# Nanobody mutations at a site on an N-acetyltransferase domain-containing protein

The site on this N-acetyltransferase domain-containing protein posed a mixed chemical problem. Hydrophobic side chains and exposed backbone lay beside arginines and glutamates, so a binder had to cover nonpolar surface while accommodating charges of both signs.

Target sequence: MRRDLAKDAPEAPWPQDIELCTYSVDLAPDVHHLMQLGYREGGGRVPALDAWQQQFETDPEYDPTLCFVARDAEGVVGVAQCWTSAYIKNLVVHPRMQGRGLGRAMLLNAFKVFQQRREGFVDLKVLEDNRRAQRLYESAGMYVVRRERVPD

Starting nanobody sequence: QVQLQESGGGLVQAGGSLRLSCAVSGSISGIDVMDWYRQAPGKQRELVASLIIGGRTKYADSVKGRFTITRDNAKNTVYLQMNSLKPEDTAVYYCHAIKIVIVRRPTVYNYWGQGTQVTVSS

Modelled complex:
Amino acid sequence: MRRDLAKDAPEAPWPQDIELCTYSVDLAPDVHHLMQLGYREGGGRVPALDAWQQQFETDPEYDPTLCFVARDAEGVVGVAQCWTSAYIKNLVVHPRMQGRGLGRAMLLNAFKVFQQRREGFVDLKVLEDNRRAQRLYESAGMYVVRRERVPD
Amino acid sequence: QVQLQESGGGLVQAGGSLRLSCAVSGSISGIDVMDWYRQAPGKQRELVASLIIGGRTKYADSVKGRFTITRDNAKNTVYLQMNSLKPEDTAVYYCHAIKIVIVRRPTVYNYWGQGTQVTVSS
Repeated sequence: MRRDLAKDAPEAPWPQDIELCTYSVDLAPDVHHLMQLGYREGGGRVPALDAWQQQFETDPEYDPTLCFVARDAEGVVGVAQCWTSAYIKNLVVHPRMQGRGLGRAMLLNAFKVFQQRREGFVDLKVLEDNRRAQRLYESAGMYVVRRERVPD
Repeated sequence: QVQLQESGGGLVQAGGSLRLSCAVSGSISGIDVMDWYRQAPGKQRELVASLIIGGRTKYADSVKGRFTITRDNAKNTVYLQMNSLKPEDTAVYYCHAIKIVIVRRPTVYNYWGQGTQVTVSS
């Protein structure tokens, strides 16, 4: 799915008491835990913390200033891992924050950052049967540009 | 706090070359985008070249292949190498920087230099 950045995006409607920051190595355990919660429903696996952190931080497109972390008083509740190619690799919202608009706010923030960085569009991949994620992305102004068969 | 100061403008014959410099006060490494804009008399300011954090560059179609934006982190300086200059390139050239700060909420800071005149005679 793609968001065109030629048009201004709506301002991000952050939930009350949410603070946004960028990723740092000190956040690795908390971000890893949130990734584990998000992947439990997707059927995927998240490597152990050390292996995950090495993969996360050594990717050629890694930029910690493009890894957005949302926190409340109880901890990390949202992560948007974006890549330097204007691609959203992972968007995970803590189950206790779902339905409160945090995912959409994090998307709109990423679109604004990439627009400011002179990108023409932002892309992501989503499985066709993931209707909840598709509705979220459509609500943020994304649309389908390509369908691909997922390897077994 | 970021301050930008351009230099290297002047008068040049068509087909000639100039290199503009933009000195950055503070750390250039904390800046998300460095741009060159230009404004000819009676026209709107237009984007000429961008250097995006991570090294990606973008150019206006009118200058592509003739102009090159680079940076020297040790000197806190951004350059615009302008080759094969045309009378249509005559303008005031502005250095511009974008800094995105995310502390509780995202804030976008824009910094402008004072500009340097480039005049290309036919």

All structures were predicted by computer, and all outcomes were calculated from their interfaces rather than measured. Residues are numbered sequentially along each chain, not by an antibody scheme.

In the starting model, the nanobody's CDR1 and CDR2 loops engaged target Arg117, Arg118 and Glu119. CDR3 ran along the target strand containing Leu20 and reached the helix containing Val113. Each round was compared with the baseline, the best design up to that point.

1. Ile98 to Val shortened a CDR3 side chain that only grazed target Gln116 and Arg118. Predicted affinity increased greatly, and the variant became the baseline. Valine kept the same marginal contacts, while binder Arg56 gained a hydrogen bond to the backbone of target Arg117. The effect may have been indirect, since the local contacts did not explain it.

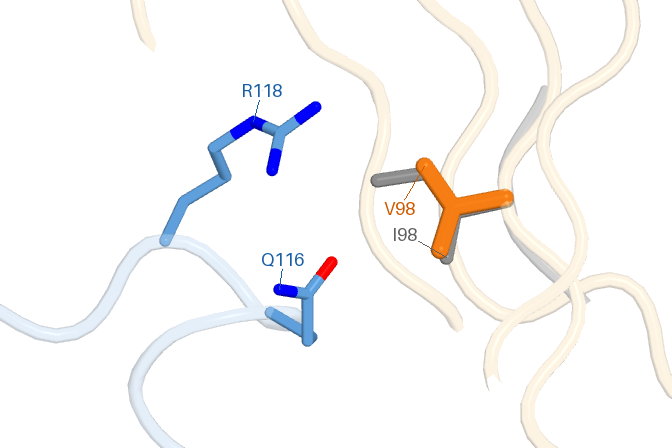
Ile98 to Val, with the old side chain in gray, the new one in orange, and target Gln116 and Arg118 in blue. Only one of the repeated predictions is pictured each time, with dashes for its possible hydrogen bonds; the discussion ignores those that don't recur across predictions.

2. Ile52 to Pro in CDR2 was combined with Val98 to Trp and Ile100 to Thr in CDR3. Ile52 had rested against target Arg117 and Arg118, Val98 had skimmed Gln116 and Arg118, and Ile100 had covered Val113 and Gln116. The set was predicted to weaken binding severely and was dropped. No reliable pose emerged. Lost hydrophobic packing or added bulk could have been responsible, but no single mutation could be blamed.

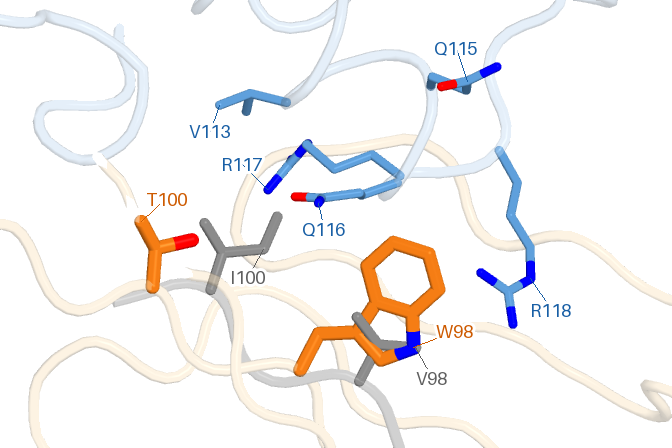
Ile100 to Thr and Val98 to Trp, near target Val113, Gln116, Arg117 and Arg118.

3. Arg105 to Met replaced a CDR3 residue that lay against target Trp14 and hydrogen-bonded to the backbone of Pro15 and Ile18. Predicted affinity decreased sharply, so arginine stayed. Methionine preserved the Trp14 contact but lacked side-chain donors, suggesting that the lost hydrogen bonds mattered.

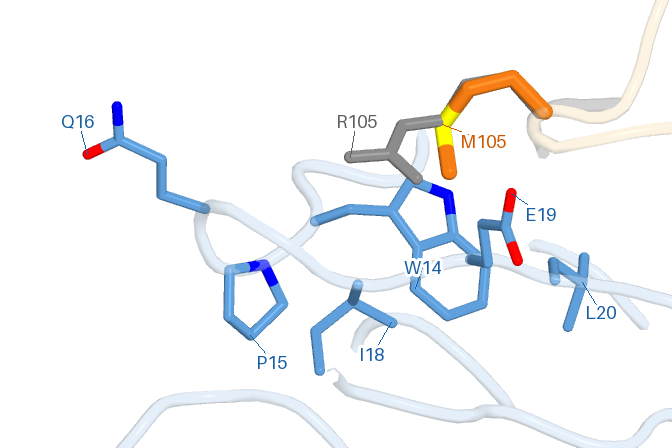
Arg105 to Met, beside target Trp14, Pro15 and Ile18.

4. Pro106 to Asn altered a CDR3 residue in contact with target Leu20 and Asn109. A large decrease in predicted affinity left the baseline unchanged. The variant could not be placed with confidence. A polar amide was plausibly a poor partner for the nonpolar surface around Leu20.

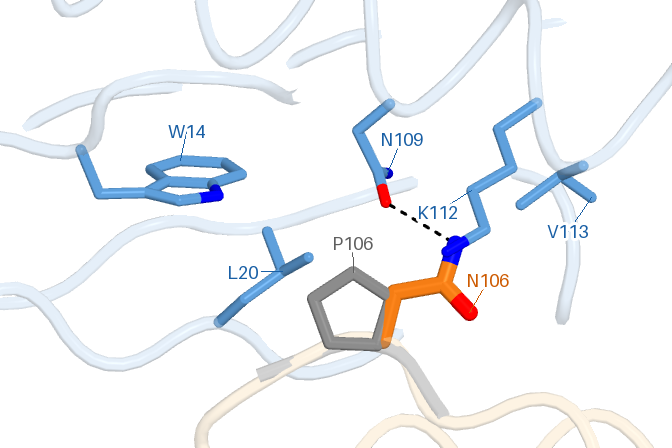
Pro106 to Asn, with target Leu20, Asn109 and Val113.

5. This round joined Ile53 to Val and Arg56 to Lys in CDR2 with Arg104 to Ser in CDR3. Ile53 had touched target Arg117, and Arg56 had bonded to that residue's backbone and paired with Glu119. Arg104 had lain against target Glu19, with a backbone hydrogen bond to Leu20. Binding was predicted to weaken, and none of the mutations was kept. Lys56 retained the salt bridge and reached the backbone of target Thr84, and binder Lys58 gained contact with Arg118. However, Val53 scarcely reached Arg117 and Ser104 kept only the backbone bond, so reduced packing was a possible cause.

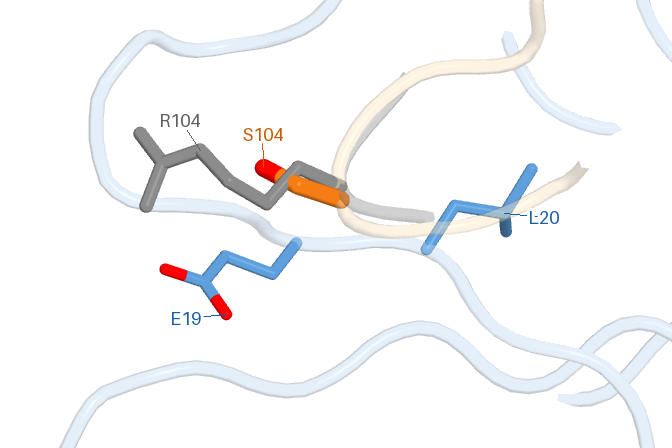
Arg104 to Ser, next to target Glu19 and Leu20.

6. Ile53 to Arg and Arg56 to Lys were introduced with Lys99 to Glu in CDR3. Ile53 had contacted target Arg117, Arg56 had engaged Glu119 and the Arg117 backbone, and Lys99 had no consistent target partner. Predicted affinity increased, and all three entered the baseline. Arg53 lay against Arg117 despite their like charges, Lys56 paired with Glu119, and Glu99 formed no lasting target contact. Binder Lys58 gained packing against Arg118 and a salt bridge to Glu119. Better pairing with that glutamate may have helped, although the individual contributions were unresolved.

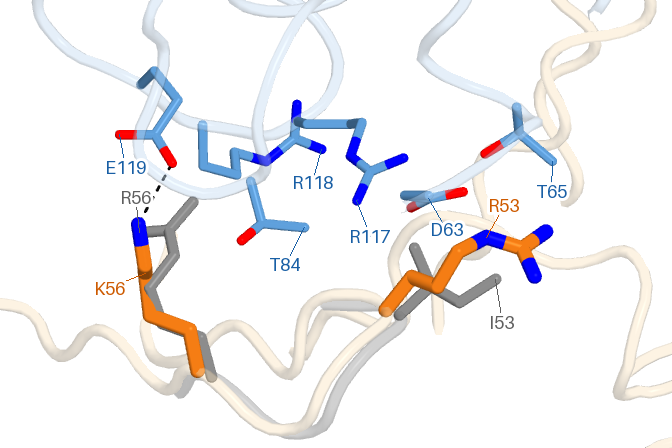
Arg56 to Lys and Ile53 to Arg, near target Thr84, Arg117, Arg118 and Glu119.

7. Arg104 to Phe changed the residue that lay against target Glu19 and bonded to the Leu20 backbone. It was predicted to weaken binding greatly and was discarded. Phenylalanine kept both interactions, but binder Lys58 lost its salt bridge to Glu119, and Arg53 traded packing against Arg117 for a backbone hydrogen bond. These shifts, or the removal of positive charge beside Glu19, may have accounted for the loss.

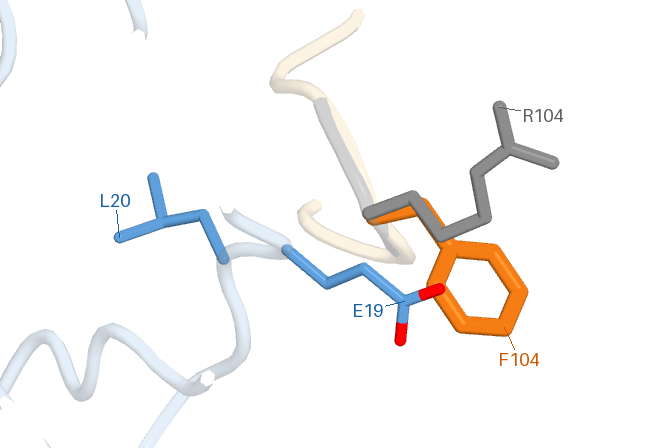
Arg104 to Phe, alongside target Glu19 and Leu20.

8. Val98 to Leu enlarged the side chain at the fringe of target Gln116 and Arg118. Predicted affinity was essentially unchanged, and valine was retained. Leucine made fuller contact with Gln116 to no evident benefit. Because leucine and isoleucine are the same size, reduced bulk alone seemed unlikely to explain round 1.

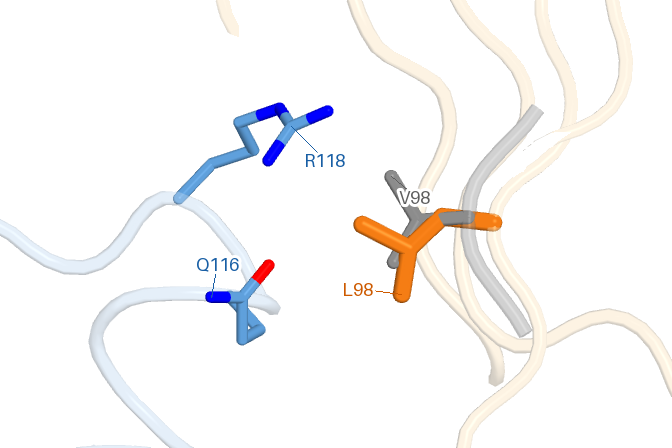
Val98 to Leu, with target Gln116 and Arg118.

9. Ile100 to Trp replaced the side chain seated against Val113 and Gln116 on the target helix. Predicted affinity fell steeply, and the baseline stood. Modelling gave no dependable pose, but the indole ring may have been too large for the space that isoleucine occupied.

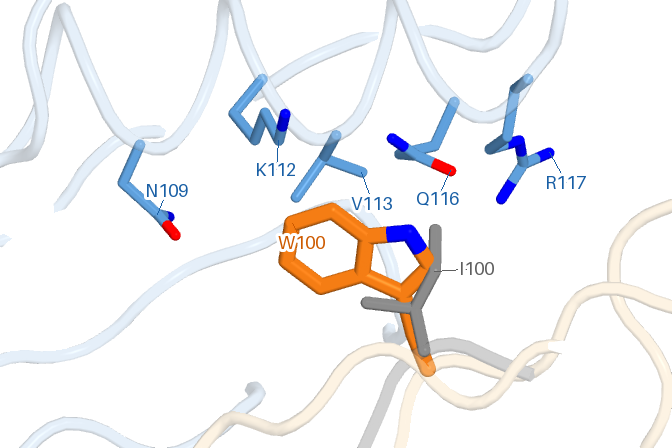
Ile100 to Trp, laid onto the earlier design's pose, with target Val113, Gln116 and Arg117.

10. Asp32 to Leu in CDR1 accompanied Val98 to Trp and Ile102 to Leu in CDR3. Asp32 had formed a salt bridge with target Arg117, Val98 had brushed Gln116 and Arg118, and Ile102 had nestled against Leu20, Cys21, Thr22 and Phe68. The combination was predicted to weaken binding drastically and was rejected. The pose was uncertain. Trp98 had also appeared in round 2, but it was never tested alone, and the lost charge or altered branching could also have contributed.

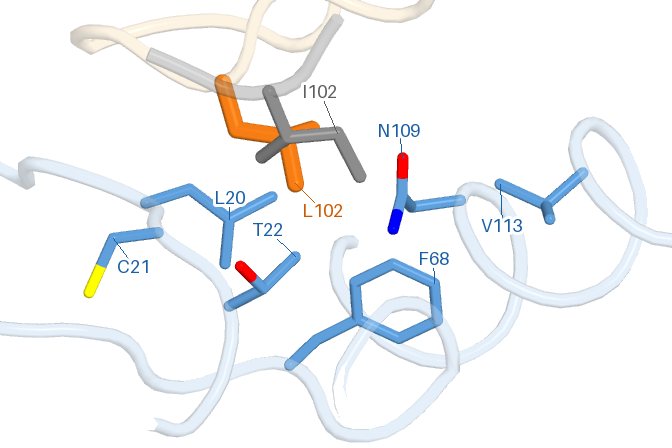
Ile102 to Leu, among target Leu20, Cys21, Thr22 and Phe68.

11. Pro106 to Leu exchanged a ring that rested on target Leu20 for a longer, branched side chain. The mutation was predicted to strengthen binding and was carried forward. Leu106 reached Lys112 and Val113 on the target helix, although binder Asp32 lost its salt bridge to Arg117 and Arg53 lost its packing there. Together with the asparagine result, this suggested that nonpolar contact mattered more than proline's rigidity.

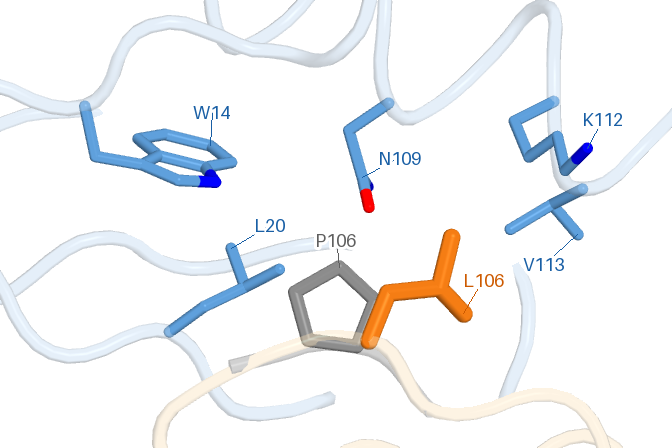
Pro106 to Leu, near target Leu20, Lys112 and Val113.

12. Val33 to Asp in CDR1 was tested with Lys56 to Arg and Arg105 to Trp. Val33 had lain against target Arg117 and Arg118, Lys56 had engaged Glu119 and the Thr84 backbone, and Arg105 had contacted Trp14 and the Ile18 backbone. Predicted affinity decreased greatly, so the set was abandoned. No pose was well supported. Losing Arg105 had been costly in round 3 and may have been again, though the other mutations could not be excluded.

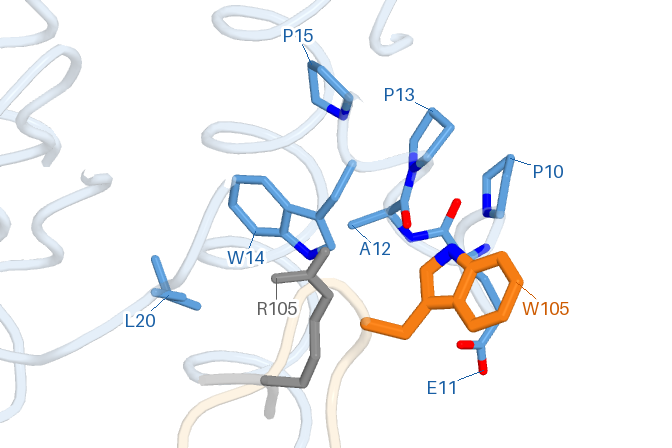
Arg105 to Trp, superimposed on the earlier design's pose, with target Pro13, Trp14 and Pro15.

13. Ser50 to Gly in CDR2 came with Ile102 to Tyr and Val108 to Phe in CDR3. Ser50 had only just reached target Arg118, Ile102 had occupied the patch around Leu20 and Phe68, and Val108 had touched Gln116. A large drop in predicted affinity followed, and the baseline was kept. The binding arrangement remained unresolved. Crowding by the aromatic rings was one possible explanation.

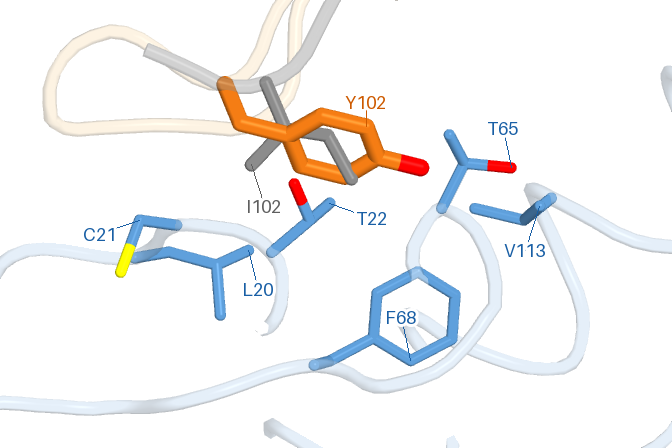
Ile102 to Tyr, beside target Leu20, Thr22 and Phe68.

14. Ile52 to Thr changed a CDR2 residue packed against target Arg117 and Arg118. Predicted affinity decreased, and isoleucine remained. The smaller, more polar threonine lost Arg118 and only grazed Arg117, suggesting that hydrophobic coverage of these long side chains was useful.

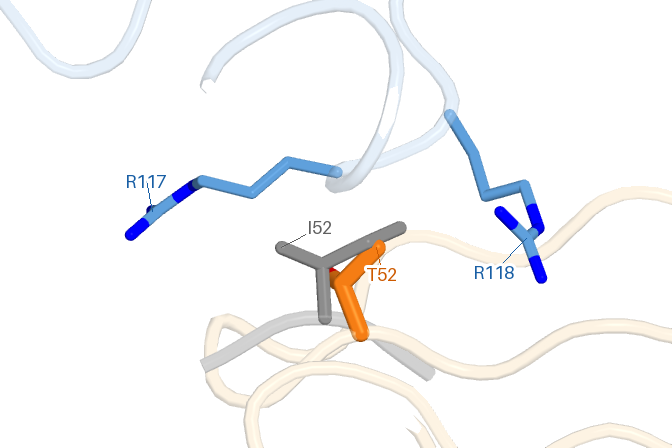
Ile52 to Thr, with target Arg117 and Arg118.

15. Ile102 to Pro placed a ring where isoleucine had contacted target Leu20, Cys21, Thr22 and Phe68. Predicted affinity held about level, and the mutation was not adopted. Proline preserved these contacts except for Cys21, so a compact nonpolar residue appeared sufficient.

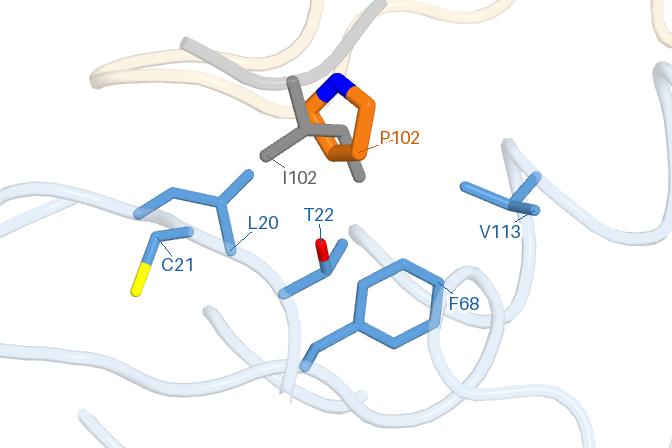
Ile102 to Pro, among target Leu20, Cys21, Thr22 and Phe68.

The best design came from round 11 and carried Ile53 to Arg, Arg56 to Lys, Ile98 to Val, Lys99 to Glu and Pro106 to Leu. Its interface was modelled with confidence, and its predicted affinity was far above that of the starting nanobody.

Final sequence: QVQLQESGGGLVQAGGSLRLSCAVSGSISGIDVMDWYRQAPGKQRELVASLIRGGKTKYADSVKGRFTITRDNAKNTVYLQMNSLKPEDTAVYYCHAVEIVIVRRLTVYNYWGQGTQVTVSS

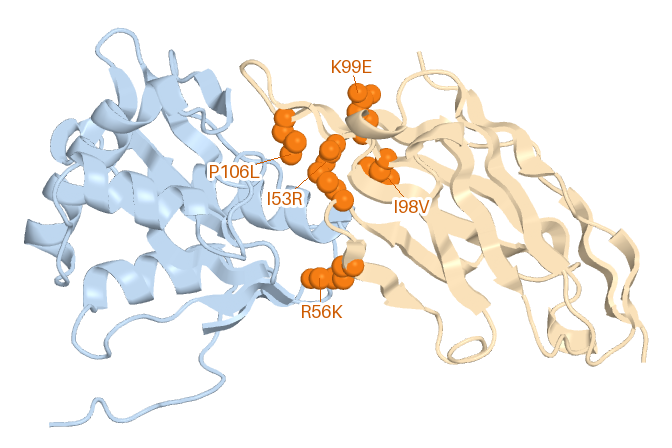
The final complex, with the target in pale blue, the binder in pale orange, and side chains that differ from the start as orange spheres.

Overall, the predictions favored a binder with moderately sized nonpolar side chains in CDR3: Ile100 and Leu106 against the target helix, isoleucine or proline at 102 over target Leu20 and Phe68, and valine or leucine at 98. They also favored arginine at 104 beside target Glu19, and at 105, where it combined Trp14 packing with hydrogen bonding to the target backbone.

Around the target's charged segment, the favored design covered Arg117 and Arg118 with binder Val33 and Ile52. It paired binder Asp35, which was never varied, with Arg118, and binder Lys56 and Lys58 with Glu119. The predictions disfavored small polar residues at binder positions 52 and 106, loss of either CDR3 arginine, and tryptophan at 100. Aromatic residues at 98, 102 and 108 also fared poorly, although they were tested only alongside other mutations.